Mutations in an antibody Fv designed against ribosomal protein bS16

The target is bS16, a protein of the small subunit of the bacterial ribosome. The site takes in its N-terminus and a stretch of helices and connecting loop rich in glutamine and basic residues. All structures and binding changes described here are predictions of a computational model, and none is an experimental observation.

Target sequence: MIKLRLKRYGKKREASYRIVAMTSLSRREGRPLEELGFYNPRTDETRLDVPAIVRRLQQGAQPTRTVRNILQKANVFEQLKSRSNAEPNSSESEPEPVS

Starting Fv: VH: QVQLVQSGAEVKKPGASVKVSCKASGYTFTDYALSWVRQAPGQGLEWMGVIRDGDSTSYAQKLQGRVTMTTDTSTSTAYMELRSLRSDDTAVYYCARLFVMAFEVWGQGTTVTVSS VL: DIQMTQSPSSLSASVGDRVTITCRASEDTDDVVSWYQQKPGKAPKLLIYADDKLQTGVPSRFSGSGSGTDFTLTISSLQPEDFATYYCQQYSDGSTFGQGTKLEIK

Here is the predicted structure of the unmutated complex.
Amino acid sequence: MIKLRLKRYGKKREASYRIVAMTSLSRREGRPLEELGFYNPRTDETRLDVPAIVRRLQQGAQPTRTVRNILQKANVFEQLKSRSNAEPNSSESEPEPVS
Amino acid sequence: QVQLVQSGAEVKKPGASVKVSCKASGYTFTDYALSWVRQAPGQGLEWMGVIRDGDSTSYAQKLQGRVTMTTDTSTSTAYMELRSLRSDDTAVYYCARLFVMAFEVWGQGTTVTVSS
Amino acid sequence: DIQMTQSPSSLSASVGDRVTITCRASEDTDDVVSWYQQKPGKAPKLLIYADDKLQTGVPSRFSGSGSGTDFTLTISSLQPEDFATYYCQQYSDGSTFGQGTKLEIK
């Protein structure tokens, strides 16, 4: 099972976080499968690899509530709704999956 | 039109195996994980497991050792095989597409009856 | 091993009532919850995902909330078509559904 969670970085009072994909059975200090973004709680600076996050979510990755809140603040869920609703239909007659 | 279309009803005897198929259409099959969920008559929903791209699987602990989930990407079809059937495996079996840990799209269900 | 306990197991309510269904996780795992509606003979239908996000096409009278171990689904003004069984679901180490809440409309 893959989780999307925060992982703390920094030794001092300059705590910063990476958003990472990890197995749910990984040791606490295990190497992440993928780094997906950056979050600084002091400045609210957020940098997200949205395409990679979306691929993980499609593959059953489980965001913690903390990560879910970060994604919501960054409008990731609203971006996903727009993409899903914008699927081609009658306005794009050409490239369908051909048998 | 994202669709999941499942194979037809099955009647089995105790000790047999069943293999249910789930054909996906309307999306890129390998982009999404698929899960299997069953429901015994008059009972609630029971998660059975999930299969991801590259045949990475996770199974419910109580079914470990009896269930196998596979895919055929050339036909966009997922399969669930349950072995050593017992009467309490009588249920409707659903496949469902997973996104944000939610089951967004469901198959129509496949009734499996296990009787002696 | 996470268990989701729904309350109540069944209820009857009148059209226009506010209905609240609760779901309690056996421990706090910081995982999101989703909610489903199922009518007899039909596959479940997703209502709410990621704790409080309304699925496309679901009426706004449905809402979800919760934190820690306690989660709720609220129907603000019950309609006749809301007769169904409702399930919560959480992932922690595999997926777990609540046992269901049967809602009857009077």

Numbering is sequential along each chain; antibody residues are marked VH or VL. At the start, the VH loops cover target L57 to P63 and reach F77 and L80, while VL aspartates pair with target K3, R65 and R68. Each variant is built on, and compared with, the parent sequence, meaning the best design so far.

The first mutation evaluated is VH S58E, and the resulting Fv is predicted to bind more tightly than the parent sequence. The CDR-H2 serine only grazes target M1, whereas glutamate lies against it and hydrogen bonds to its backbone. The longer reach and a negative charge near the target's N-terminus plausibly explain the gain. VH R52 also gains a hydrogen bond to the target Q59 backbone, and VL D28 a salt bridge to target R65. The mutation is carried forward.

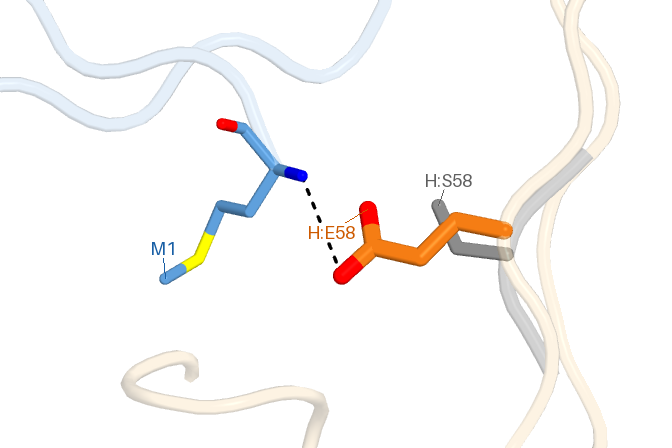
VH S58E beside target M1, with the old side chain in gray, the new one in orange and target residues in blue. In every panel, a dashed line is a polar contact in that particular model; only those that persist from model to model count as bonds in the text.

According to the model, VH F99W + VL T56D likely has little effect on binding. In CDR-H3, tryptophan rests on target L57, Q58 and L80 just as phenylalanine does, so the larger ring finds no new partner. VL position 56, in CDR-L2, trades a faint contact with target N85 for one with K81. The parent sequence stands.

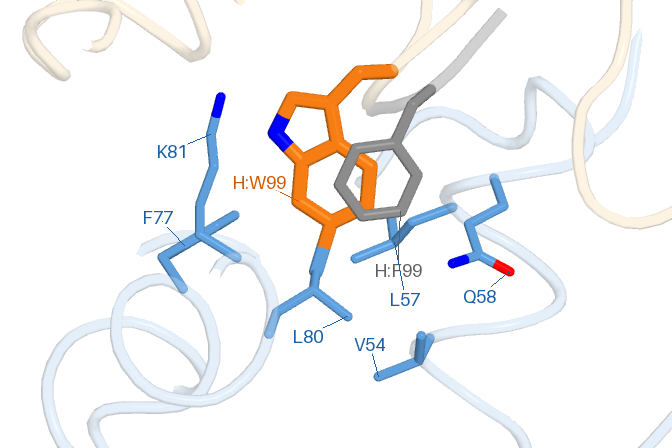
VH F99W with target V54, L57, Q58, F77, L80 and K81.

Under VH R52Y, predicted binding is much worse. The CDR-H2 arginine lies against target Q59 and hydrogen bonds to its backbone; tyrosine instead contacts target M1 and G60. The backbones of VH T30, D31 and D53 also lose their bonds to Q59, suggesting that in this background the substitution unsettles the whole network around that glutamine. The mutation is not kept.

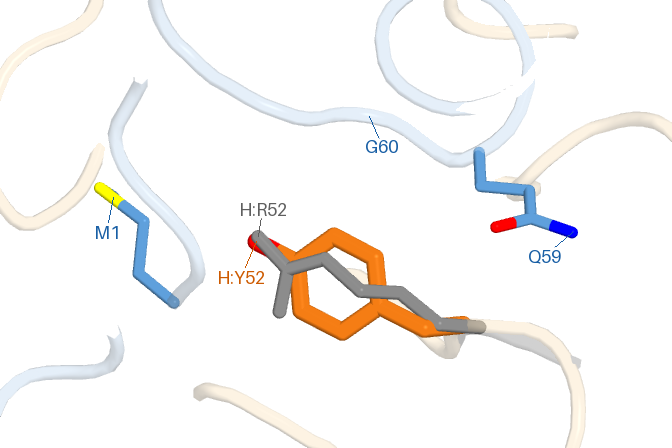
VH R52Y with target M1, Q59 and G60, the old binder laid onto the new pose.

For VL D30L + D31Q, the predicted binding outlook is strongly negative. In the parent sequence, CDR-L1 residue VL D30 touches target T64 and holds R65 by a salt bridge and hydrogen bonds, while VL D31 bonds to target Q62 and, through its backbone, to R65. The model cannot place the variant with confidence, so its contacts are unknown. Removing negative charge from a basic patch is a plausible cause, though neither mutation is isolated. Both are dropped.

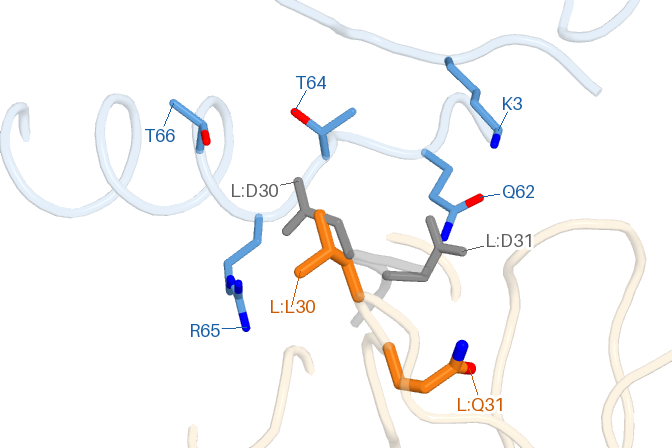
VL D30L + D31Q with target K3, Q62, T64, R65 and T66.

After VH R52Y + VH F99L + VL D31A + VL K53L, the Fv is predicted to hold the target more tightly than the parent sequence does. VL K53, in CDR-L2, sits near the like charge of target R68; leucine removes that pairing and still contacts target Q72 and F77, though without the hydrogen bond to Q72. VL A31 gives up target Q62 but keeps the backbone bond to R65. VH L99 retains target Q58 and L80 but not L57. VH Y52 rests on target G60, and this time VH T30 and D31 keep their bonds to target Q59, although VH D53 does not. Relief of charge repulsion may contribute, but no single mutation can be credited. All four are carried forward, including one that is harmful alone.

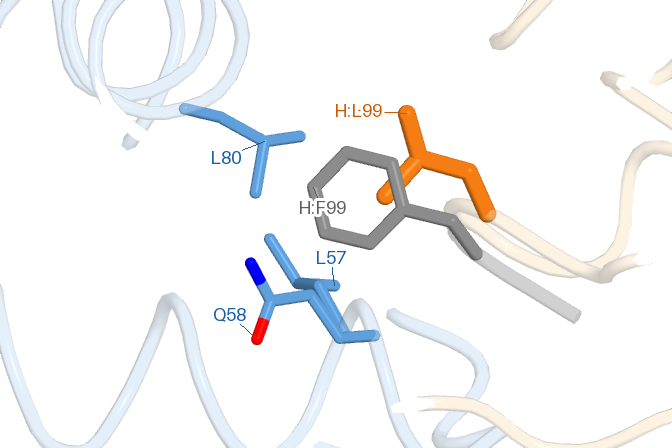
VH F99L with target L57, Q58 and L80.

The next variant evaluated is VH Y32F + VL Y91L, and it is predicted to be a looser binder than the parent sequence. In CDR-H1, phenylalanine still contacts target Q58 and S84 but lacks the hydroxyl to hydrogen bond with them. In CDR-L3, VL Y91 lies on target M1 and bonds to Q62 through its backbone, whereas leucine only brushes Q62. Either loss of hydrogen bonding could be responsible, and neither mutation is kept.

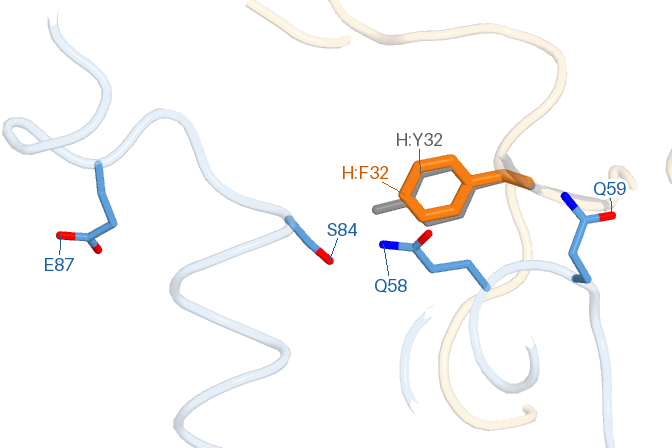
VH Y32F with target Q58, Q59, S84 and E87.

The model indicates that VL Y49D + Y91F likely diminishes binding greatly. The framework residue VL Y49 leans on target K81, but aspartate makes no lasting contact despite its complementary charge. VL F91 touches target M1 and Q62 without the backbone bond. CDR-H3 contacts shift too: VH V100 no longer packs against target L57, and VH M101 trades target G60 and A61 for P63. The damage thus seems to extend beyond the mutated sites, and the parent sequence is retained.

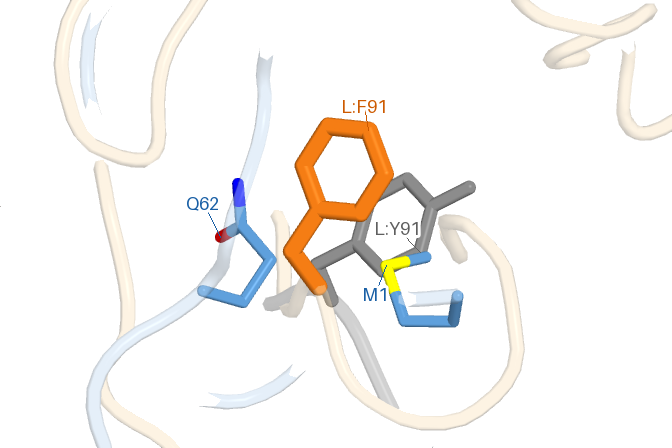
VL Y91F with target M1 and Q62.

Under VL D52E, modelled binding is worse. The CDR-L2 aspartate forms a salt bridge with target R68, while the longer glutamate hydrogen bonds to target Q72 instead. VL D51 picks up R68, but VH L99 loses target L80 and VH V100 loses P63. Since the charge is unchanged, side-chain length appears to matter here. The aspartate stays.

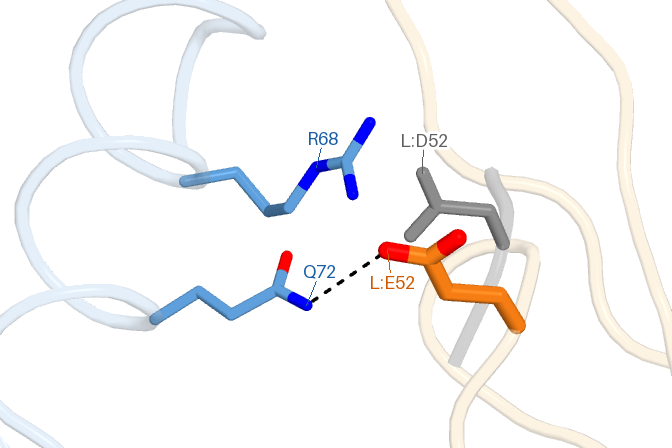
VL D52E with target R68 and Q72.

The predicted outlook for VH D31N + VH V100T + VL D52G + VL Q90V is negative. VH V100, in CDR-H3, makes a backbone hydrogen bond with target L57 and fits against L57, P63 and F77; the more polar threonine contacts only F77 and L80. VL G52 forfeits the salt bridge to target R68. VH position 31 touches the target only lightly with either residue, and VL V90 loses a marginal contact with target R65. VH V100T and VL D52G are the likelier causes, but the variant cannot separate them. None is kept.

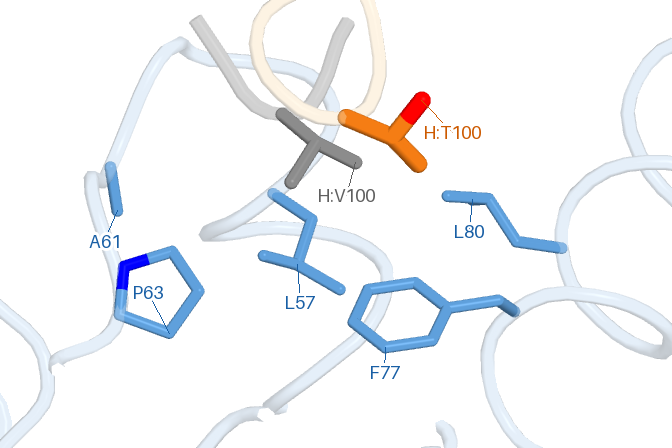
VH V100T with target L57, A61, P63, F77 and L80.

After VL V32T + S92D, the Fv is expected to hold the target more loosely than the parent sequence does. In CDR-L1, threonine lies against target R68 as valine does. In CDR-L3, serine skims target M1 and Q62, and aspartate adds only a faint contact with K3. These small changes do not explain the decline. The pair is not adopted.

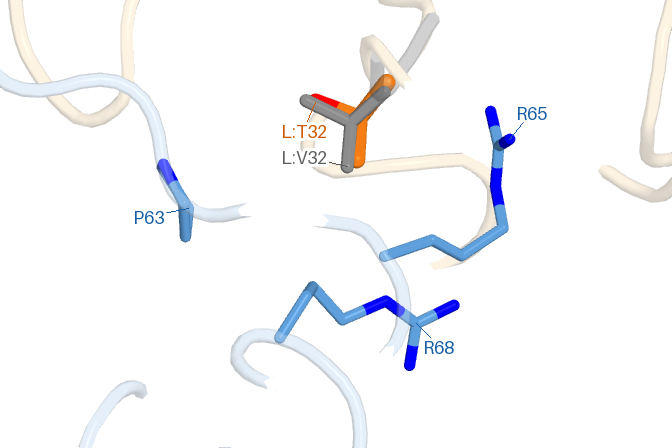
VL V32T with target P63, R65 and R68.

With VH Y27K under evaluation, the resulting Fv is predicted to bind far more loosely than the parent sequence. The CDR-H1 tyrosine has no stable target contact, and lysine merely grazes target P88. Yet hydrogen bonds disappear between VH T30 and target Q59, VH Y32 and target Q58, and VH V100 and target L57. The ring probably supports the loop conformation that presents the contacting residues. The tyrosine is retained.

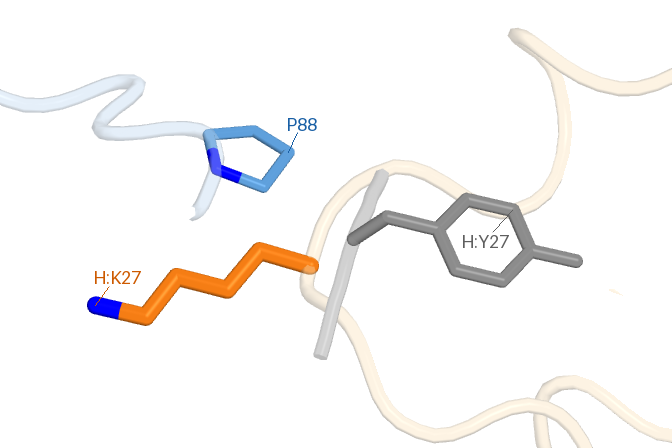
VH Y27K with target P88, the old binder laid onto the new pose.

From the model's prediction, VL Y49N likely weakens binding substantially. Asparagine loses the tyrosine's contact with target K81, VL L53 leaves target Q72, and VH M101 again exchanges target G60 and A61 for P63. This single mutation echoes the VL Y49D variant, suggesting that short polar side chains cannot replace a ring that meets the lysine and may brace the neighbouring loops. It is discarded.

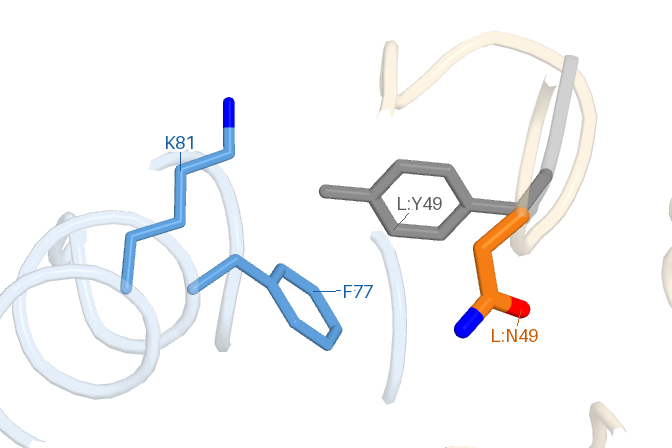
VL Y49N with target F77 and K81.

Under VL D30K + A50R, computed binding is much worse. In the parent sequence, the backbone of VL D30 bonds to that of target R65, and the backbone of VL A50, in CDR-L2, bonds to target R68. No reliable pose emerges for the variant. Both mutations put positive charge beside target arginines, so repulsion is a reasonable inference, as is crowding where alanine was. The parent sequence is unchanged.

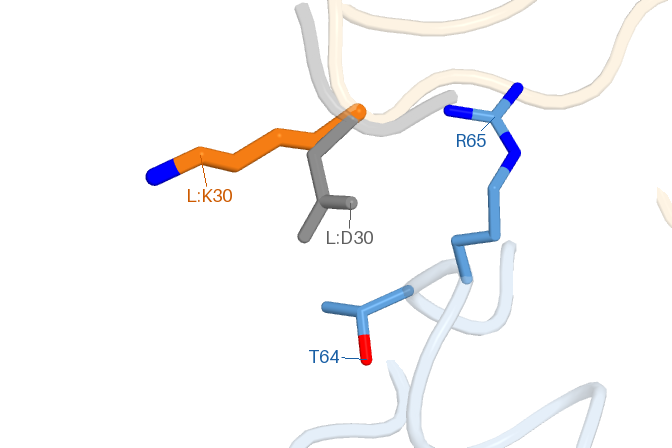
VL D30K with target T64 and R65, the variant laid onto the earlier design's pose.

For VH M101G + VL Y91S, the modelled binding outlook is positive. In CDR-H3, methionine lies across target G60, A61 and Q62; glycine replaces this packing with a backbone-to-backbone hydrogen bond to G60. VL S91 keeps the tyrosine's contact with target M1 and its backbone bond to Q62, and also packs against Q62. VH W47 gains target M1, VH Y52 gains I2, and VH D53 recovers Q59, while VL L53 loses target Q72 and VL F71 loses R65. Removing two bulky side chains may let the target settle closer, though their separate effects are unknown. Both mutations are carried forward.

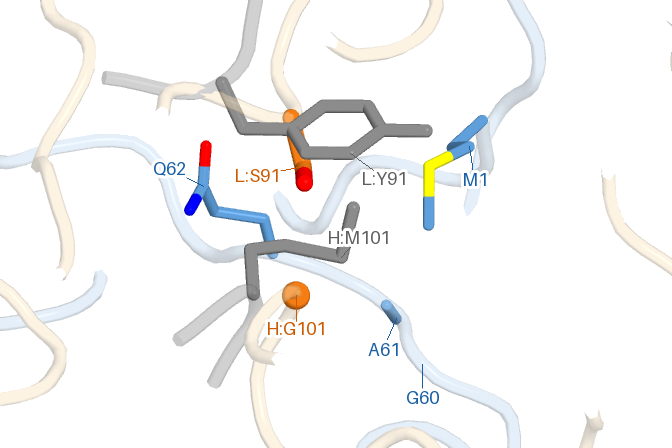
VH M101G + VL Y91S with target M1, G60, A61 and Q62.

After VL V32T + S92D is applied to this new parent sequence, the Fv is predicted to hold the target about as tightly as before. VL T32 adds a side-chain hydrogen bond to target Q62 but gives up the valine's packing against Q62, R65 and R68. VL D92 replaces the serine's hydrogen bonds to target K3 and Q62 with a K3 salt bridge and a backbone bond to M1. Gains and losses appear to cancel, so a pair that was unfavorable earlier is neutral in this background. It is not kept.

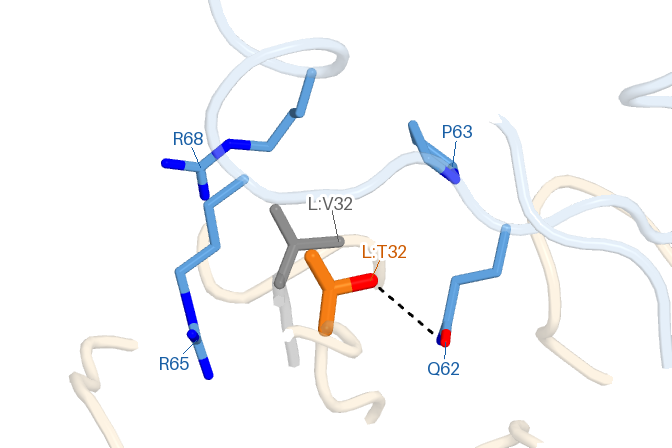
VL V32T with target Q62, P63, R65 and R68.

The best design overall carries VH R52Y + S58E + F99L + M101G and VL D31A + K53L + Y91S. It is predicted to bind far better than the starting Fv, with a confidently modelled interface.

Final Fv: VH: QVQLVQSGAEVKKPGASVKVSCKASGYTFTDYALSWVRQAPGQGLEWMGVIYDGDSTEYAQKLQGRVTMTTDTSTSTAYMELRSLRSDDTAVYYCARLLVGAFEVWGQGTTVTVSS VL: DIQMTQSPSSLSASVGDRVTITCRASEDTDAVVSWYQQKPGKAPKLLIYADDLLQTGVPSRFSGSGSGTDFTLTISSLQPEDFATYYCQQSSDGSTFGQGTKLEIK

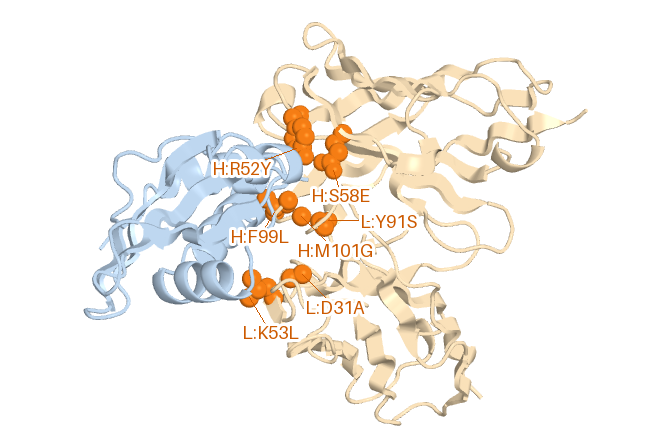
The final complex, with the target in pale blue, the Fv in pale orange and side chains that differ from the start as orange spheres.

The predictions favor a binder that wraps target L57 to Q62 in hydrogen bonds, largely from the backbone of VH T30, D31, A33, D53, V100 and G101 and VL V32, S91 and S92, supported by the hydroxyl of VH Y32. They favor glutamate at VH 58 for target M1, and nonpolar side chains at VH 99, VH 100 and VL 53 for the patch formed by target L57, F77 and L80. Target R65 and R68 are best met by aspartates at VL 30, 51 and 52. Small residues at VH 101 and VL 91 are favored as a pair, while VH Y52 is supported only in combination with other mutations. The predictions argue against positive charge facing the target arginines, lengthening or removing the side chain of VL D52, and replacing VH Y27 or VL Y49 with charged or short polar residues, however little these tyrosines touch the target.